The target is a DUF2280 domain-containing protein from Sphingomonadaceae.

Target sequence: MAELSNDAKLAIVQGLARFSTPAEVVVMVKDEFGIETTVQQVRTYNPDHPKFEAGEKWRTIFQAVRKAYLEDISAIPIASQAFRLNALQKNYD

Starting nanobody, numbered sequentially along the chain, as the target is: QVQLQESGGGLVQPGGSLRLSCAASGLISGILFIGWFRQAPGKEREFVAMIYWKDGSTDYADSVKGRFTISRDNGKNTVYLQMDSLKPEDTAVYYCAALARKAGSSNPFDFTLSWGQGTQVTVSS

Computed backbone of the complex, before any changes:
């Protein structure tokens, strides 16, 4: 529908790179930008999803944020995917 | 905010070389990466190369691997793109970009993206 701003696209990519679910990203984008998105739209920004179509610059940014995030949490004793997602949810304060 | 200044563009023959520079200033302590993107007339801006600030690791677009080298000045906040074996297809405006942490954010992974003004590279006989 409406073209997202580069700031909104960056926010989507950052959220996904930090293991936020598409539904969580939809909420975050609404809260920060006042923009309504859908889970389907958000998934197009995830390079690991079959529906990825956002473009190679966003793949690059995604990978860079993911790398930084994983390096920062590397000392967490439980490094499972589920633990990292739960820890992300708790650590926003 | 990170501020970026590119230099080093120009006209060169196919097979030639150029070295681009990107000087970073401002709030540089939070830089995650500095990289290069390019935009040819009528095309979208595409990734070329980047260097991670903390560990110095690099990544390149497939179309430039083996020909381009990104590096960082140890004594300054300057990133270089050495472009060798240039082809007419490399003709574009080259933009320096920095992804950096937002100062004062409670979320350490809240980033902003800054762009330079661009420098023209033309590869033509």

All structures and binding effects here are computed rather than measured, and they may be mistaken.

## Mutant 1: All three CDRs

If Leu32Phe, Ser57Tyr and Leu99Val are introduced into the starting nanobody, the predicted verdict for binding is a large impairment. In CDR1, Leu32 rests against the target's Ala64, Val65 and Ala68. Ser57 in CDR2 only grazes target Lys67, and Leu99 in CDR3 brushes target Leu10, Ile61 and Val65.

The mutant cannot be placed reliably on the target. Two new rings may crowd the helical surface, but no single edit can be blamed.

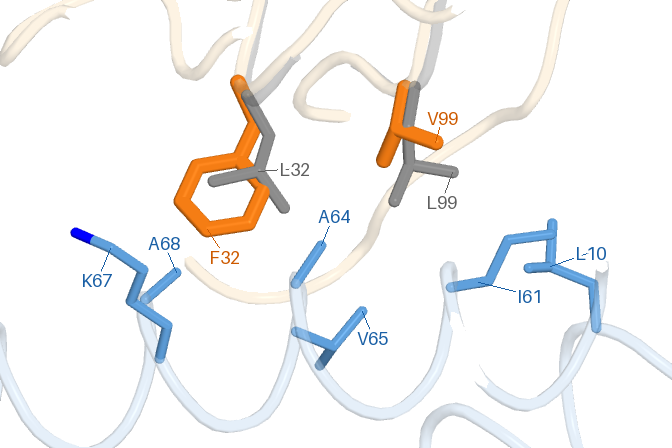
Leu32Phe and Leu99Val overlaid on the earlier pose near target Ile61, Ala64, Val65 and Ala68, with old side chains gray, new ones orange and target residues blue. These views use one predicted model apiece and draw its polar contacts as dashes; the text follows the consensus of the predictions, so the two can differ.

## Mutant 2: Leucine at 111

Were the binder to take on Phe111Leu, the expected result would be a loss of binding. This CDR3 residue hydrogen-bonds to target Gln14 through its backbone and lays its ring against target Val65. Leucine is hydrophobic too, but the mutant has no convincing placement, which suggests that the starting design relies on the larger ring.

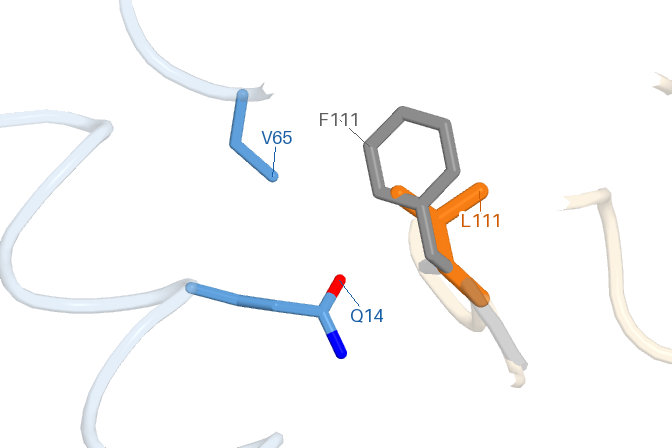
Phe111Leu overlaid on the earlier pose, beside target Gln14 and Val65.

## Mutant 3: Arginine at 113

The predicted verdict on Leu113Arg is greatly reduced binding. Leu113, in CDR3, makes only light contact with the target's Leu10 and Ile61, yet with arginine the binding mode becomes uncertain. A long, charged side chain is probably a poor neighbor for these two greasy residues.

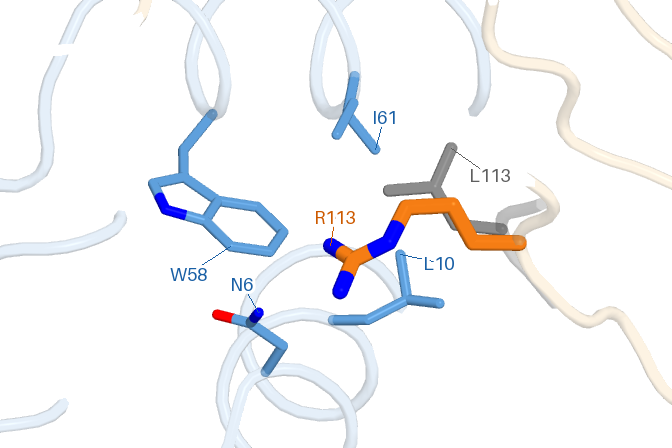
Leu113Arg overlaid on the earlier pose, near target Leu10, Trp58 and Ile61.

## Mutant 4: Three neutral polar residues

Next, the Asp55Asn, Ser57Gln and Phe111Thr mutant versus the running best, still the starting design: the mutant is predicted to bind much more weakly. Asp55 in CDR2 forms a salt bridge with target Lys67, though it also lies near the negative Glu71. Asparagine gives up that charge, glutamine lengthens position 57, and threonine removes the ring from beside target Val65. No dependable complex emerges, and any of these could contribute.

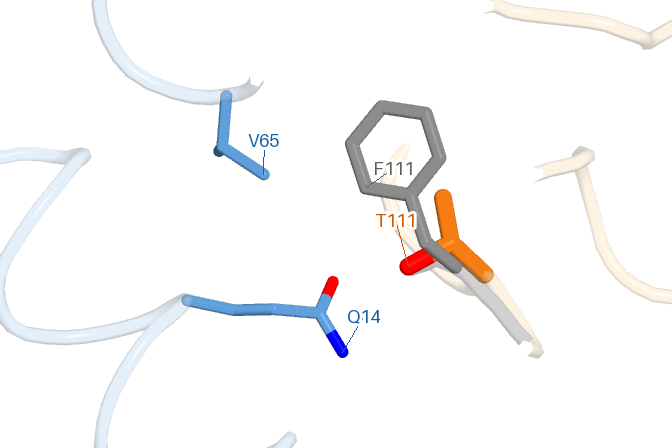
Phe111Thr overlaid on the earlier pose, with target Gln14 and Val65.

## Mutant 5: Leucine at 59

If Asp59Leu is introduced, the computed verdict for binding is impairment. Asp59 in CDR2 just reaches the target's Gln63, and the leucine version finds no clear position on the target. So faint a contact does not explain the loss.

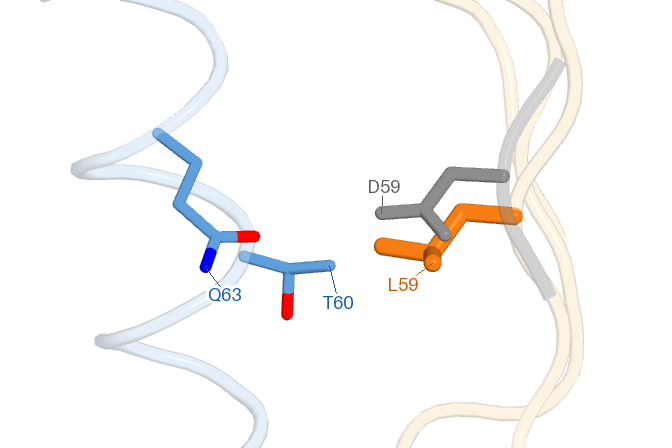
Asp59Leu near target Thr60 and Gln63.

## Mutant 6: Trimming three side chains

Were the binder to take on Tyr52Phe, Asp55Gly and Leu113Gly, the predicted result would be a severe loss of binding. Tyr52 in CDR2 leans on target Ala64 and Lys67, and phenylalanine keeps its ring. The glycines are more drastic: they remove the acid that pairs with Lys67 and the leucine near target Leu10 and Ile61, and may loosen both loops. They are the likelier culprits, though the mutant's placement is too uncertain to tell.

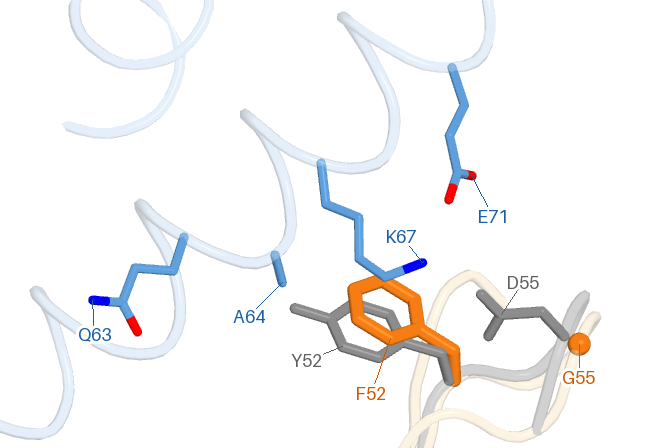
Tyr52Phe and Asp55Gly overlaid on the earlier pose, near target Ala64, Lys67 and Glu71.

## Mutant 7: Histidine at 111

The modelled verdict on Phe111His is reduced binding. Histidine offers target Val65 a smaller, more polar ring, and again no trustworthy complex results. With leucine also falling short, the starting design seems to need both size and hydrophobicity here.

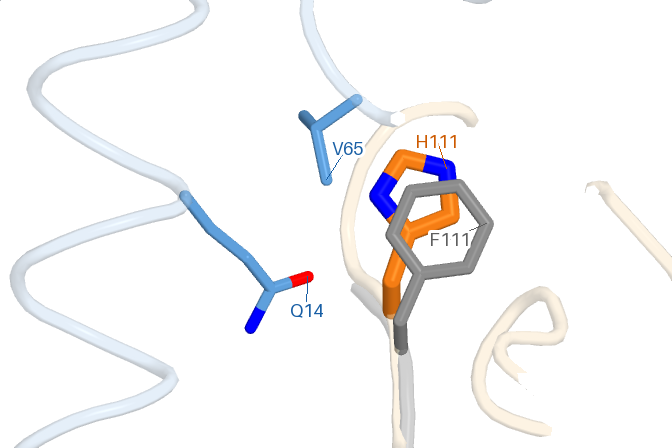
Phe111His beside target Gln14 and Val65.

## Mutant 8: Leucine at 50

Now the Met50Leu mutant versus the running best: the mutant is predicted to bind more tightly. Met50 in CDR2 presses against target Thr60, whereas the shorter leucine hardly reaches it. The gains appear elsewhere, as the binder's Leu99 and Leu113 close onto target Ile61 and its framework Trp115 meets target Lys57. The shorter side chain may let these neighbors settle closer. This mutant becomes the running best.

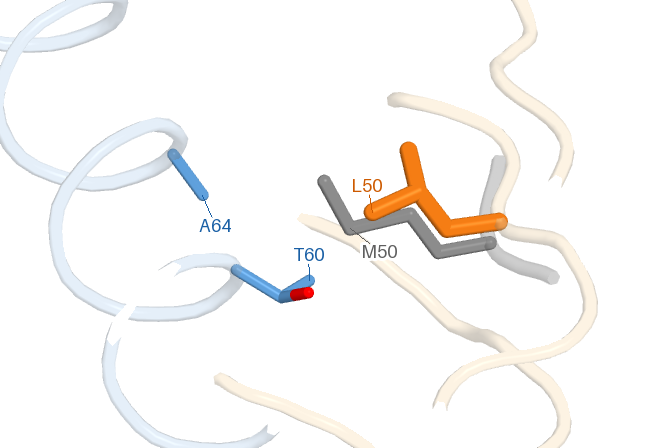
Met50Leu near target Thr60 and Ala64.

## Mutant 9: Positions 50, 107 and 110

If Leu50Met, Asn107Ser and Asp110Leu are introduced, the expected verdict for binding is impairment. Methionine regains target Thr60. In CDR3, position 107 loses its faint touch on target Arg18, and position 110 trades a salt bridge with Arg18 for a glancing contact with Gln14.

The binder's Leu99 also leaves target Ile61, and its Phe109 leaves Tyr69 and Asp72. Undoing the previous gain may account for part of the loss, so the CDR3 edits cannot be judged separately.

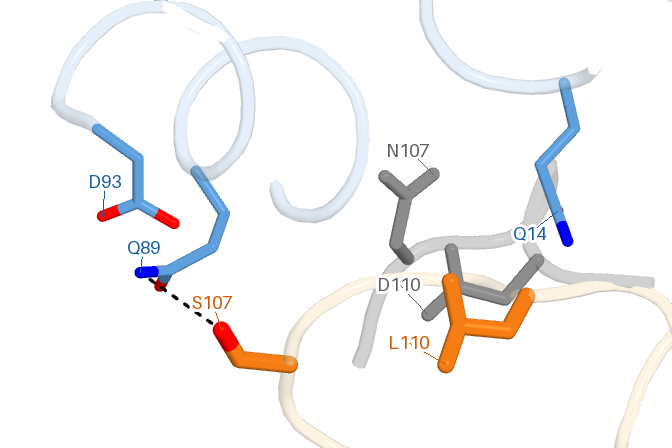
Asp110Leu and Asn107Ser, with the old binder overlaid on the new pose and target Gln14, Gln89 and Asp93 drawn.

## Mutant 10: Positions 32, 52 and 110

Were the binder to take on Leu32Val, Tyr52Phe and Asp110Leu, the predicted result would be a large improvement in binding. Val32 keeps target Ala68 but eases off Ala64. Phe52 holds target Ala64 and Lys67 as tyrosine did, so the hydroxyl looks dispensable. Leu110 gives up the salt bridge and only skims target Gln14 and Arg18.

Meanwhile, the binder's Leu99 moves from target Ile61 to Ala64 and Val65, and its Phe109 swaps side-chain contact with Arg18 for Ile73. A snugger hydrophobic fit may outweigh the lost charge pair, but no edit gets sole credit. All three carry forward in the new running best.

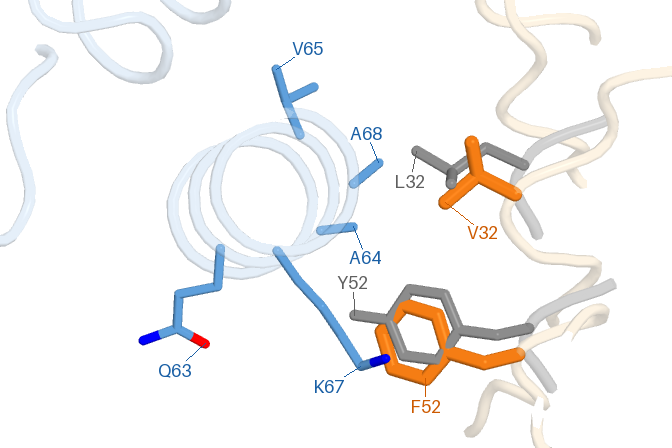
Tyr52Phe and Leu32Val near target Ala64, Val65, Lys67 and Ala68.

## Mutant 11: Positions 50, 102 and 111

The predicted verdict on Leu50Met, Lys102Arg and Phe111Leu is essentially unchanged binding. The nanobody nonetheless sits differently. Met50 reaches target Ala64, and Arg102 in CDR3 pairs with target Asp7, where lysine had no lasting partner. Leu111 keeps the backbone bond and target Val65, exchanging Ala68 for side-chain contact with Gln14 and Arg18.

The binder's Lys54 gains a salt bridge to target Asp72, and its Ser57 a hydrogen bond to Lys67. However, its Val32 slips off target Ala68, and its Leu99 leaves Ala64 and Val65 for Leu10. Gains and losses appear to cancel, and the running best stays.

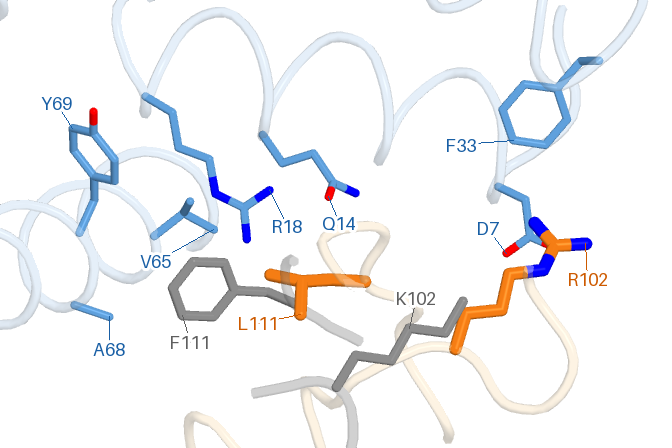
Phe111Leu and Lys102Arg with target Asp7, Gln14, Arg18 and Val65.

## Mutant 12: Three edits in CDR2

Take the Phe52Val, Asp55Arg and Ser57Val mutant versus the running best: the mutant is expected to bind far more weakly. All three positions face target Lys67. Val52 lacks the ring that covered Ala64 and Lys67, Arg55 puts a positive charge where the salt bridge needs a negative one, and Val57 has no hydroxyl. Lost packing and repulsion are plausible causes, though there is no reliable complex to inspect.

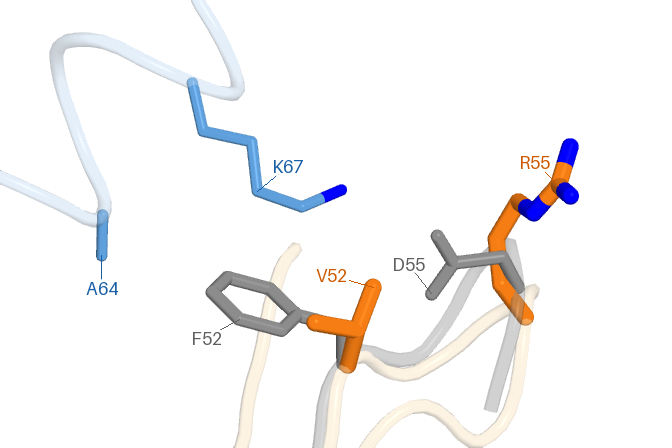
Asp55Arg and Phe52Val overlaid on the earlier pose, beside target Ala64 and Lys67.

## Mutant 13: Three neighbors in CDR3

If Phe109Trp, Leu110Ala and Phe111Leu are introduced, the computed verdict for binding is impairment. Trp109 keeps the backbone bond to target Arg18 but loses phenylalanine's contacts with Tyr69, Asp72 and Ile73, perhaps because the larger ring does not fit there. Ala110 stays peripheral, and Leu111 again turns toward target Gln14 and Arg18.

The binder's Leu99 and Leu113 also lose their hold on target Ile61, Ala64 and Val65. New links from its Lys54 to target Asp72 and its Leu99 to Leu10 apparently fail to compensate.

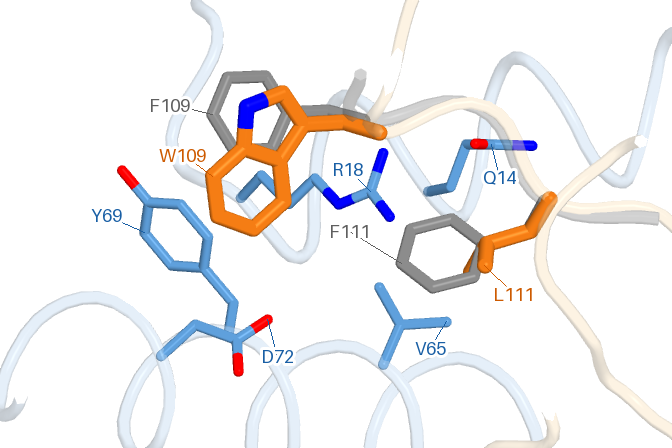
Phe109Trp and Phe111Leu, with the old binder overlaid on the new pose, near target Gln14, Arg18, Val65 and Tyr69.

## Mutant 14: Positions 50, 111 and 112

Were the binder to take on Leu50Met, Phe111Leu and Thr112Ser, the predicted result would be an improvement in binding. The nanobody repositions much as in mutant 11. Met50 meets target Ala64, while Leu111 leaves Val65 and Ala68 to nestle against Gln14 and Arg18. Ser112 in CDR3 brushes target Asp7 as well as Leu10, which threonine already grazed.

The binder's Lys54, Ser57 and Leu99 again find target Asp72, Lys67 and Leu10, respectively, at the cost of packing around Ala64, Val65 and Ala68. Serine's smaller size may ease this arrangement, although its contacts explain little. All three edits enter the running best, including the Phe111Leu that hurt the starting design: an edit's value can depend on its surroundings.

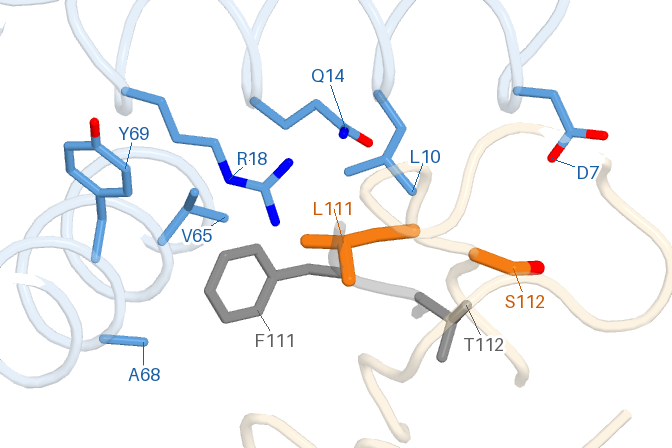
Phe111Leu and Thr112Ser near target Asp7, Leu10, Gln14 and Arg18.

## Mutant 15: Leucine at 109

The modelled verdict on Phe109Leu is about the same binding. Residue 109 now holds target Gln14 and Arg18 through backbone hydrogen bonds, which leucine preserves, so the ring seems to matter little in this arrangement. The binder's Leu111 eases off Arg18 without evident cost. The running best keeps phenylalanine.

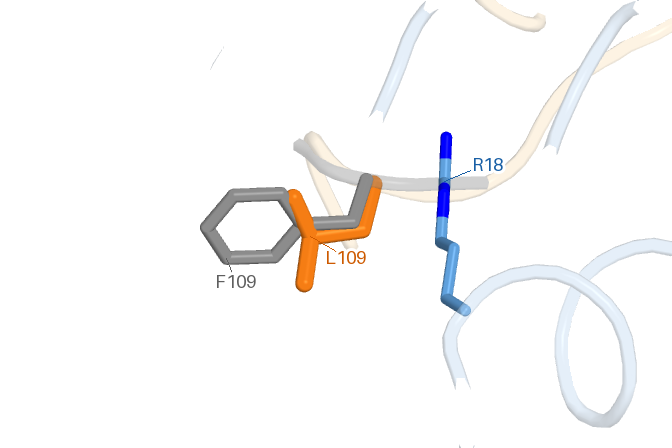
Phe109Leu beside target Arg18.

## Mutant 16: Tyrosine at 99

Here is the Leu99Tyr mutant versus the running best: the mutant is predicted to bind more weakly. Locally, tyrosine looks attractive, keeping target Leu10, adding Val65 and hydrogen-bonding to Gln14 and Arg18. The binder's Phe33, Phe52 and Leu110 gain contacts too.

But its Asp55 and Lys102 lose their salt bridges to target Lys67 and Asp7, and the backbone of its Phe109 lets go of Gln14. The bulky ring seems to make its own contacts by displacing more valuable ones.

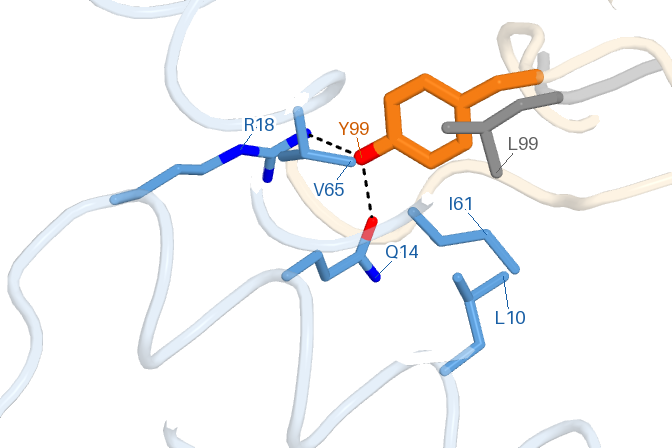
Leu99Tyr among target Leu10, Gln14, Arg18 and Val65.

## Mutant 17: Positions 52, 109 and 111

If Phe52Ile, Phe109Gln and Leu111Phe are introduced, the expected verdict for binding is a large impairment. Ile52 has no persistent grip on the target, where phenylalanine covered Ala64 and Lys67. Gln109 keeps the backbone bond to target Arg18 but drops the one to Gln14, and Phe111 returns to Val65 and Ala68.

The nanobody moves, regaining some older contacts but breaking the salt bridge from its Lys54 to target Asp72. The missing ring at 52 is a reasonable suspect, though it is not tested alone.

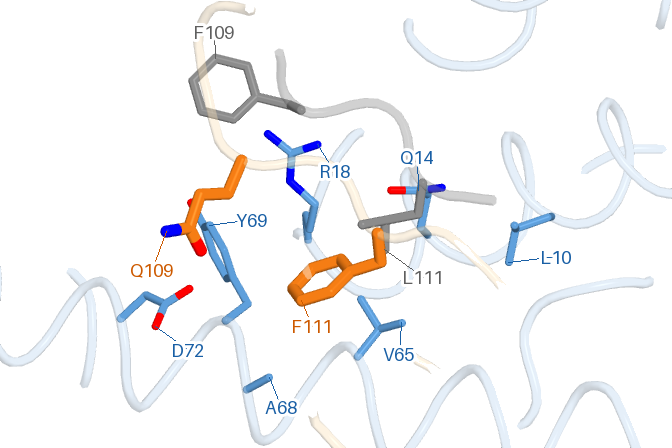
Leu111Phe and Phe109Gln near target Gln14, Arg18, Val65 and Ala68.

## Mutant 18: Positions 32, 52 and 109

Were the binder to take on Val32Pro, Phe52Gln and Phe109Leu, the predicted result would be a steep loss of binding. The mutant has no credible position on the target. Phe109Leu was neutral alone, so suspicion falls on the others. Proline could distort CDR1, where Val32 lightly meets target Ala64 and Ala68, and glutamine replaces the ring against Ala64 and Lys67 with a flexible, polar chain.

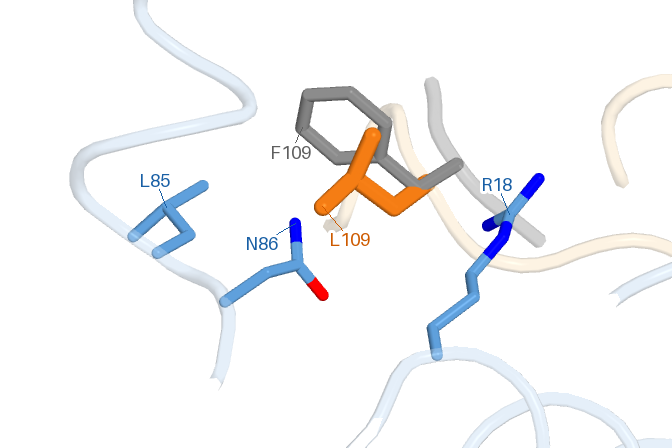
Phe109Leu with target Arg18, Leu85 and Asn86.

## Mutant 19: Arginine at 102

The computed verdict on Lys102Arg is practically unchanged binding. Both side chains form a salt bridge with target Asp7, so either positive residue seems to serve, and a new contact between the binder's Leu111 and target Val65 brings no clear benefit. The running best stays.

This mutant also differs from mutant 11 only by Thr112Ser. Since it matches mutant 14 and mutant 11 only matched mutant 10, the comparison indirectly favors serine.

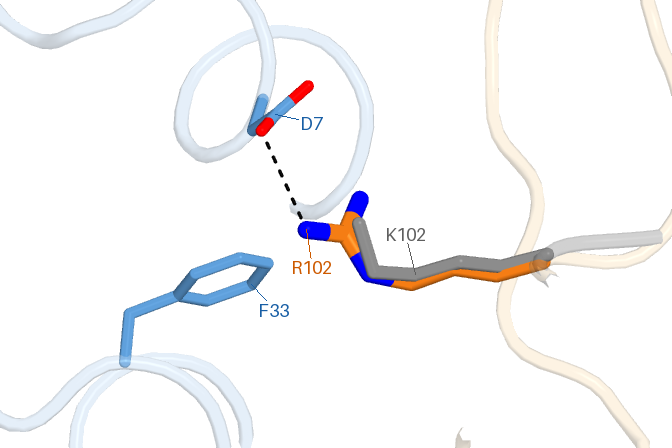
Lys102Arg near target Asp7 and Phe33.

## What this target wants

The best design overall is mutant 14, which is predicted to bind far better than the start and has a confidently modelled interface. It carries Leu32Val, Tyr52Phe, Asp110Leu, Phe111Leu and Thr112Ser, with position 50 back at methionine.

Final sequence: QVQLQESGGGLVQPGGSLRLSCAASGLISGIVFIGWFRQAPGKEREFVAMIFWKDGSTDYADSVKGRFTISRDNGKNTVYLQMDSLKPEDTAVYYCAALARKAGSSNPFLLSLSWGQGTQVTVSS

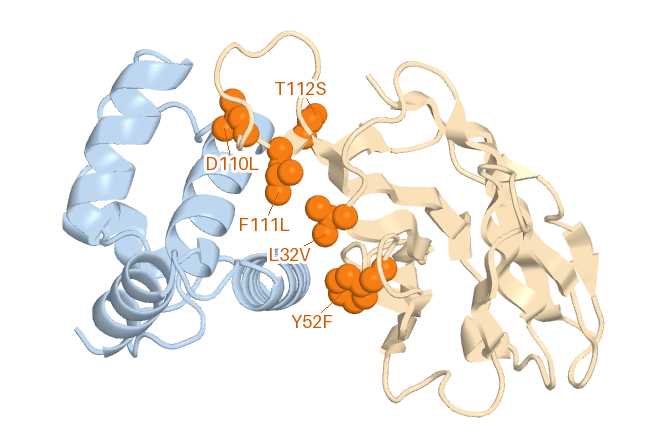
The final complex, with the target pale blue, the binder pale orange and side chains that differ from the start as orange spheres.

The predictions favor hydrophobic cover over the target's Thr60 and Ala64, supplied by the binder's Phe33, Phe47, Met50 and Phe52, with Trp115 against target Lys57. Position 52 appears to want an aromatic ring, as every mutant without one fares much worse, albeit alongside other edits. Around this patch, the favored design matches charges: binder Asp55 with target Lys67, Lys54 with Asp72, and lysine or arginine at 102 with Asp7. A small serine at binder position 57 adds a hydrogen bond to Lys67.

In CDR3, the predictions favor backbone bonds from positions 109 and 111 to target Gln14 and Arg18. Phenylalanine or leucine serves at 109, while 111 wants a hydrophobic residue whose best size depends on how the nanobody sits. Leucine suits position 99 against target Leu10, Ser112 is a tentative preference, and the binder's Asn107 and Leu110 lie against target Glu32.

The predictions argue against tyrosine at binder position 99, leucine at 59, arginine at 113 and polar residues at 111, and, less directly, against removing the acid at 55 or enlarging 57. They favor side chains that leave neighboring salt bridges and backbone bonds intact over those that merely add contacts of their own.